Q: The target is a mycobacterial MafI family immunity protein: MSLLERLAEMLRLFEGRVPERDIAIAREFLDVGEYGVALEQLTYALTEYEAVPLRTSERAELLDLAHTMGIERSVEQIGDCPPYSDEQ

The starting minibinder is: MEELVKILKRVLLRRFRVAVTAEEAREALELYAGGDEEAALEVLGADLSEEELREAFEAVREEYGGDVTSEEFVRAIREYKRQQ

The predicted pose of the binder on its target:
């Protein structure tokens, strides 16, 4: 999958778990080709309010995206999210 | 304008942890260029001081065109607005 497709899928997965405003802003960045900033917007929203619990697969994909694009701040923010209790 | 809006949104997110829509960024650019810093802050909905607002727009100016003066930057925003 392309980087665009991977980011769009992650934004879809977090609908309803992250405020819709933040999802919309991340999509604006995708629409203008700012893939790194779109990820930064998503990981900002994961921690700005209350840390969103992440499933193991979600954490792995977010970390791979962050490492692929070299965004250390997003790696830190992903690390601040607790595990999803029922998927341990 | 689209370039300036994109730059402002990125600067606000990365440096100031402020997330804004494209429309909010556009309005803030126009208000700032018109000298109404207080209204620009209100549009951004942010816990920024006026000093931080000026720092944000300074960062936008630098990224937009490194040798551009503040007057040239403001004129560029105003010219863009007239073409809308």
């Amino acid at each position: 999958m392309s980087l665009l497709e991977r980011l769009a899928e992650m934004l879809r997965l977090f609908e309803g778990r992250v405020p819709e405003r933040d999802i919309a802003i991340a999509r604006e960045f995708l629409d203008v080709g700012e893939y790194g900033v779109a990820l930064e917007q998503l990981t900002y929203a994961l921690t700005e309010y209350e840390a969103v619990p992440l499933r193991t697969s979600e954490r792995a994909e977010l970390l791979d995206l962050a490492h692929t694009m070299g965004i250390e701040r997003s790696v830190e923010q992903i690390g601040d999210c607790p595990p999803y209790s029922d998927e341990q | 304008m689209e370039e300036l809006v994109k730059i402002l949104k990125r600067v606000l997110l990365r440096r100031f942890r402020v997330a804004v829509t494209a429309e909010e960024a556009r309005e803030a650019l126009e208000l700032y260029a018109g000298g109404d810093e207080e209204a620009a802050l209100e549009v951004l909905g942010a816990d920024l001081s006026e000093e931080e607002l000026r720092e944000a727009f300074e960062a936008v100016r630098e990224e937009y065109g490194g040798d551009v003066t503040s007057e040239e930057f403001v004129r560029a925003i105003r010219e863009y607005k007239r073409q809308q």

Where do they meet?

A: On a largely helical, acidic patch of the target. The binder's first helix lays K6, K9, R10 and R14 against target E28, E34 and E40, and L13 against target Q41 and Y44. The following loop and helix reach target R21 and I25. All structures and outcomes here are computed, and none has been checked by experiment.

Q: Would K9E+R10Q+R17K+E24L outcompete the starting design?

A: No, it is predicted to lose badly, with no reliable pose. Binder K9, R10 and E24 form salt bridges with target E28, E34 and R21. Reversing the first charge and erasing the others probably undoes that pairing, though no substitution can be blamed individually.

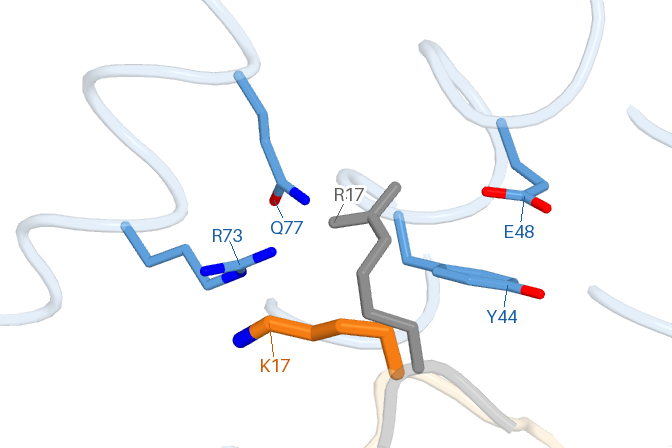
R17K overlaid on the starting pose near target Y44, E48 and R73, with the old side chain gray, the new one orange and target residues blue. Throughout, dashed lines are the polar contacts of just the one model drawn; only those that persist from model to model count as bonds in the text.

Q: Might L13F+A19S be expected to bind more poorly?

A: No, it should bind far better, and it becomes the incumbent, the best design so far. Binder F13 covers target E40, Q41 and Y44 as leucine does, but its broad ring may fit more snugly. In the loop, binder S19 keeps the backbone hydrogen bond to target R21 and trades packing on Y44 for a hydrogen bond to Q41. Either substitution could contribute.

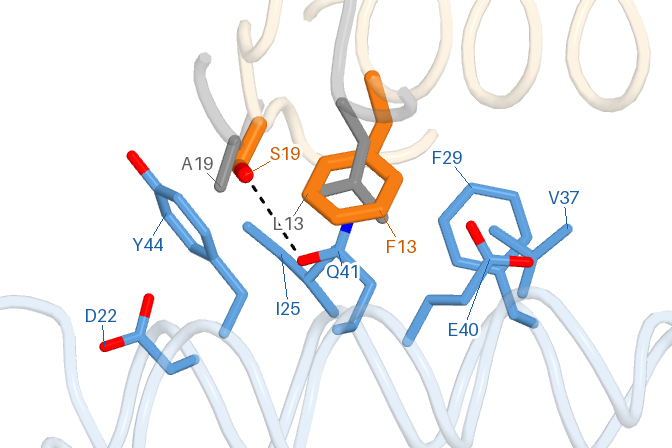
L13F and A19S beside target I25, E40, Q41 and Y44.

Q: Is K6R+F13L worse at binding than the incumbent?

A: Yes, it is predicted to be much worse. Binder R6 still rests on target V32 and E34, and L13 has the same partners as F13. Binder R10 stops packing on target E34, but other contacts appear, so contacts alone explain little.

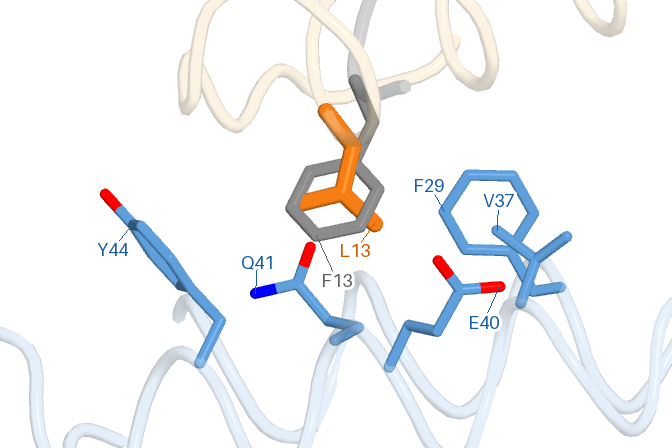
F13L beside target E40, Q41 and Y44.

Q: True or false: K9I+S19M+A22L+E24D would boost affinity.

A: False; predicted affinity drops sharply, and no dependable pose emerges. Isoleucine cannot replace binder K9's salt bridge to target E28, nor methionine the S19 hydroxyl that bonds to target Q41. Either loss might matter, as might the added bulk at binder position 22 or the shorter acid at 24.

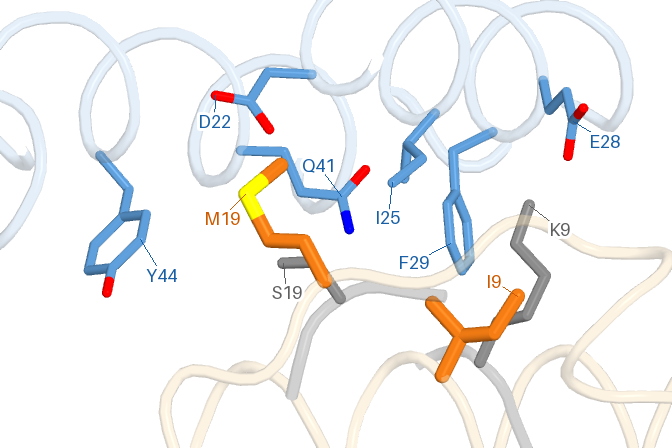
S19M and K9I near target E28, F29 and Q41.

Q: Would F13N+E24N outcompete the incumbent?

A: No, it plausibly loses by a wide margin, and its placement is uncertain. Small, polar asparagine offers neither binder F13's packing surface nor E24's charge for target R21, and both losses may count.

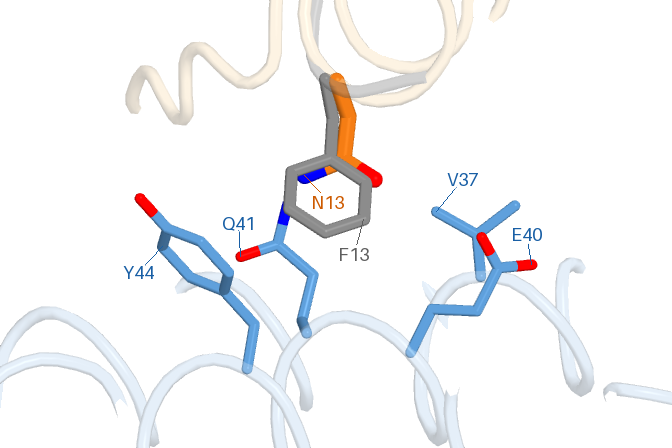
F13N overlaid on the incumbent's pose near target E40, Q41 and Y44.

Q: Might K6R+Y64S be expected to bind more poorly?

A: No, binding should be similar. Binder R6 keeps lysine's packing and adds a salt bridge to target E34, without evident benefit. Binder position 64, in the fourth helix, makes no lasting target contact.

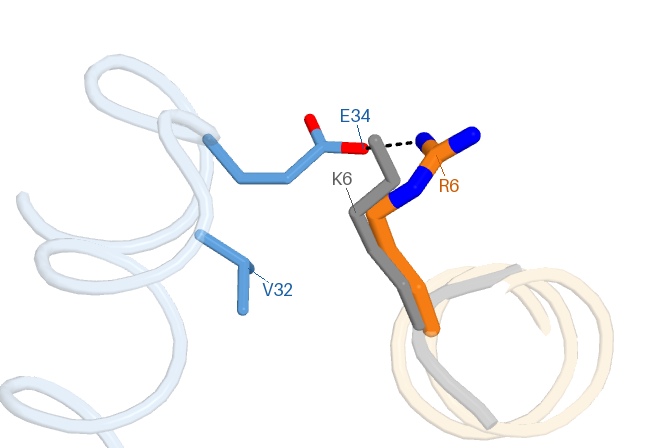
K6R beside target V32 and E34.

Q: Is K6R alone worse at binding?

A: No, it is predicted to be equivalent. The bridge to target E34 may add little because binder R10 already pairs with that acid. This points to F13L as the cause of the earlier K6R+F13L decline.

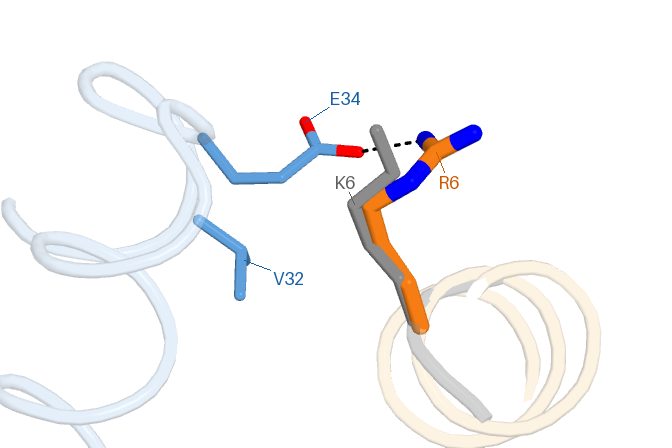
K6R with target V32 and E34.

Q: True or false: K6R+F13L+V18F+E51S would boost affinity.

A: False; modelled affinity falls steeply. Binder F18, in the loop, only grazes target Y44, and position 51 has no steady partner. Neither makes up for what is probably the loss of the ring at binder position 13.

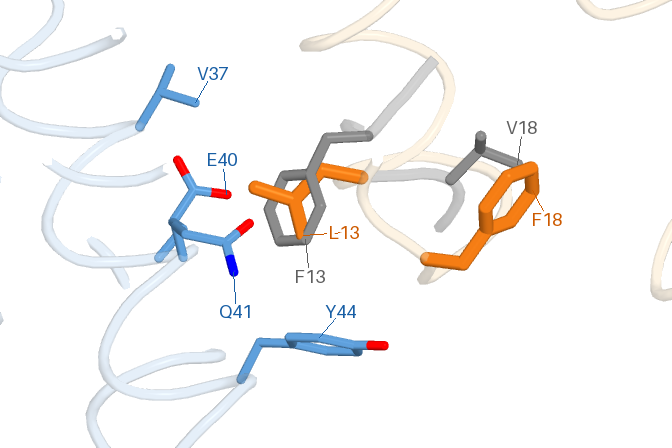
F13L and V18F near target E40, Q41 and Y44.

Q: Would K81A outcompete the incumbent?

A: Yes, it is predicted to, and it becomes the incumbent. Neither lysine nor alanine at this position in the binder's last helix steadily touches the target, so contacts do not explain the gain. Alanine may stabilize the helix.

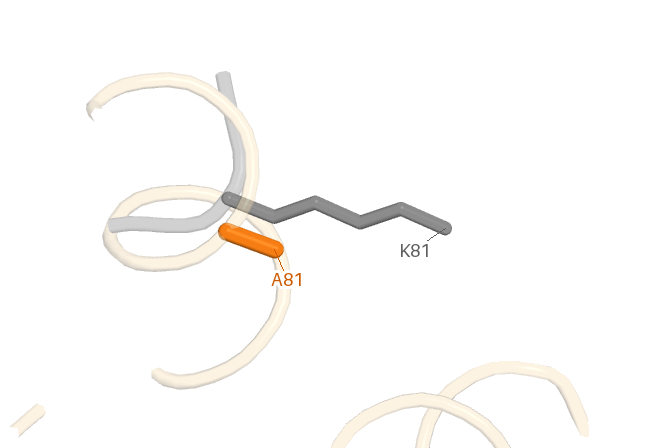
K81A, with no target residue close enough to draw.

Q: Might K6R+A46G be expected to bind more poorly?

A: No, binding should be about level. Binder R6 again bridges to target E34, while position 46 lies in a binder loop without steady target contact.

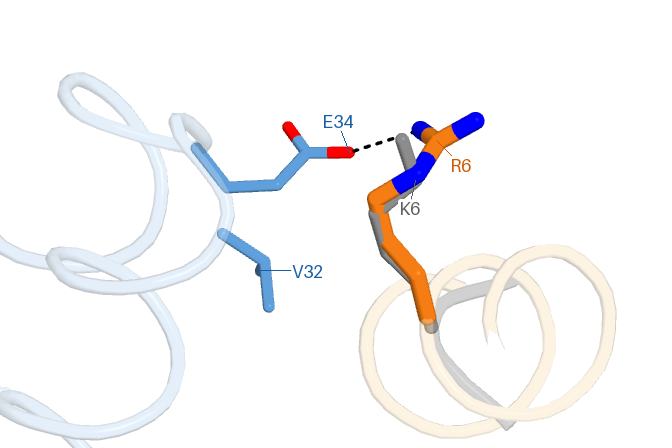
K6R next to target V32 and E34.

Q: Is K9R+R10K+F13Y+A22K worse at binding?

A: Yes, far worse in the prediction, which finds no trustworthy pose. The binder's charges facing target E28 and E34 survive, but their shapes change. Its position 13 gains a hydroxyl, and a long lysine replaces A22, whose backbone bonds to target E28. Preserving charge and aromaticity is apparently not enough.

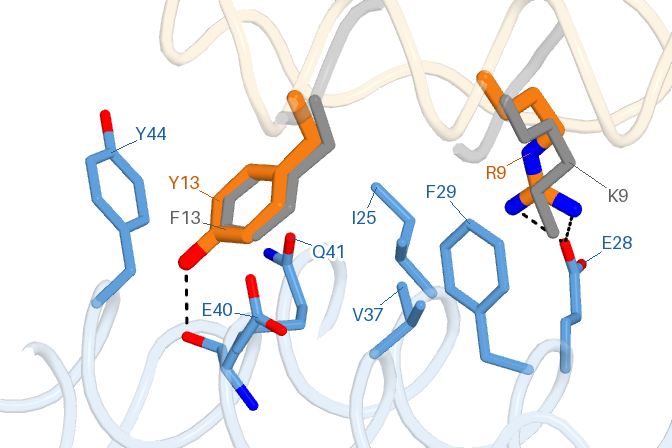
F13Y and K9R near target E28, F29, Q41 and Y44.

Q: True or false: K6R alone would boost affinity now that K81A is in place.

A: False; predicted affinity stays level. Binder R6 packs on target V32 and bridges to E34, yet either long, basic side chain seems adequate.

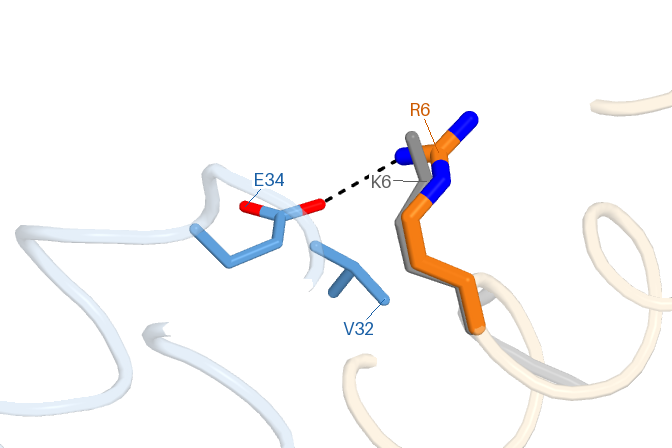
K6R alongside target V32 and E34.

Q: Would K6M+F13L+R17V+A22S outcompete the incumbent?

A: No, it is expected to lose heavily. Binder M6 leaves target E34 for F29 while staying on V32. Binder V17 keeps arginine's packing on target Y44, and S22 adds a hydrogen bond to target E28. F13L is again a likely culprit, though not isolated here.

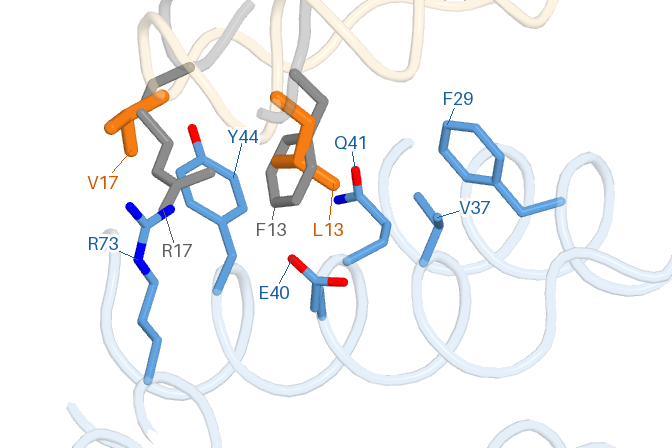
F13L and R17V near target Q41, Y44 and R73.

Q: Might K6R+E37L be expected to bind more poorly?

A: No, it should bind similarly. Binder R6 makes its familiar bridge to target E34, and position 37, in the third helix, has no stable target contact as either residue.

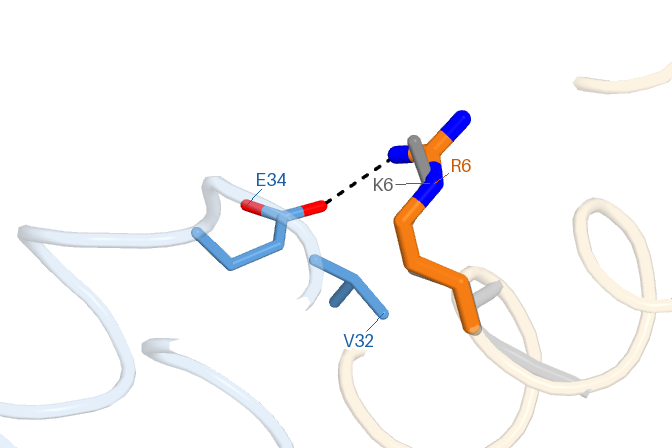
K6R near target V32 and E34.

Q: Is E2S+K6R+A39G+V68I worse at binding?

A: No, it is predicted to be better, and this step supplies the new incumbent. Binder R6 bridges to target E34, while positions 2, 39 and 68 have no steady partners. Binder M1 now packs on target E28 and V32, perhaps because E2S repositions the chain's start. K6R alone is neutral, but the others cannot be separated.

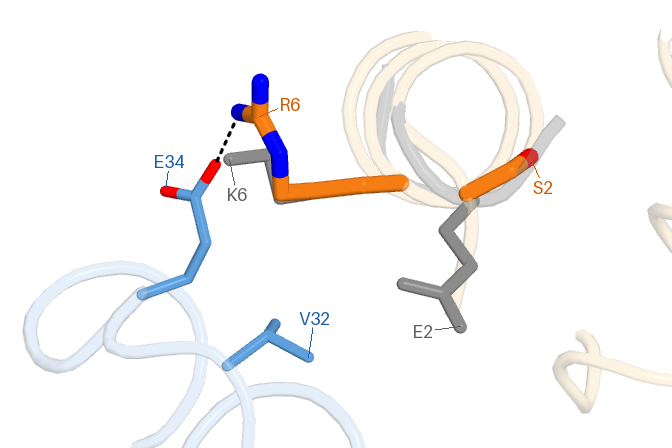
K6R and E2S with target V32 and E34.

Q: True or false: M1V+S19Y+V20N+A22H would boost affinity.

A: False; computed affinity falls a long way. Binder Y19 packs on target I25, Q41 and Y44 and hydrogen-bonds to E48, but loses serine's bond to Q41. Binder H22 adds packing on target E28, and N20, like valine, only brushes the surface. Meanwhile binder V1 loses target E28, and T21 loses target I25. The larger side chains may displace the loop.

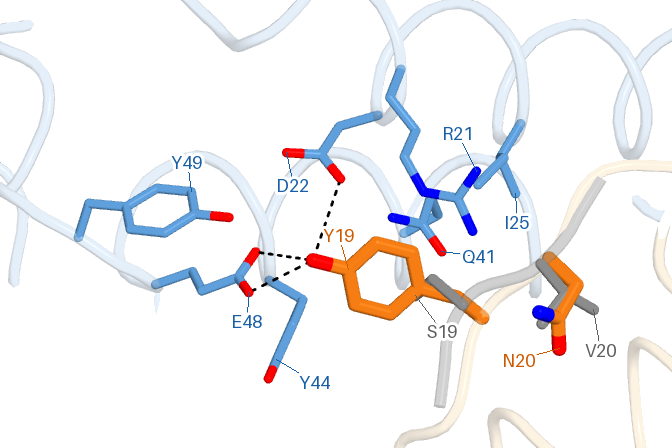
S19Y and V20N near target R21, I25, Q41, Y44 and E48.

Q: Would R17L outcompete the incumbent?

A: Plausibly not; they are predicted to be evenly matched. Leucine keeps this binder loop's packing on target Y44 and removes a positive charge near target R73. The charge seems to matter little on balance.

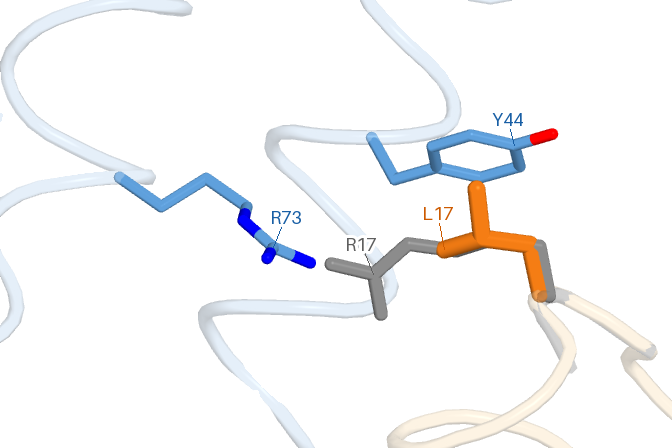
R17L beside target Y44 and R73.

Q: Which design is best overall?

A: The one carrying E2S+K6R+L13F+A19S+A39G+V68I+K81A, with a confidently modelled interface and far better predicted binding than the start: MSELVRILKRVLFRRFRVSVTAEEAREALELYAGGDEEGALEVLGADLSEEELREAFEAVREEYGGDITSEEFVRAIREYARQQ

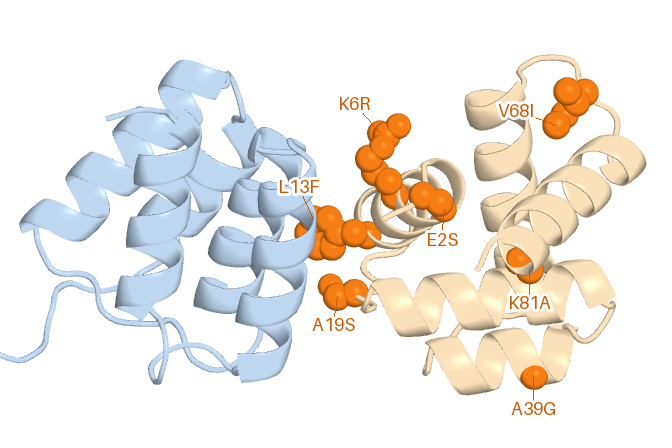
The final complex, target pale blue and binder pale orange, with side chains that differ from the start as orange spheres.

Q: What does this target want from a binder?

A: The predictions most clearly favor phenylalanine at binder position 13, against target E40, Q41 and Y44. They also favor keeping binder K9, R10 and R14 opposite target E28, E34 and E40, and binder E24 opposite target R21, although none is tested alone. Small residues appear to suit binder positions 19 and 22, with S19 bonding to target Q41, and binder M1 may help by covering target V32. Binder position 6 accepts lysine or arginine, 17 accepts arginine or leucine, and 81 prefers alanine to lysine.

The predictions argue against leucine at binder position 13 and, less directly, against disrupting the central charge pairs or adding bulk at 19 and 22. An extra contact does not by itself improve predicted binding.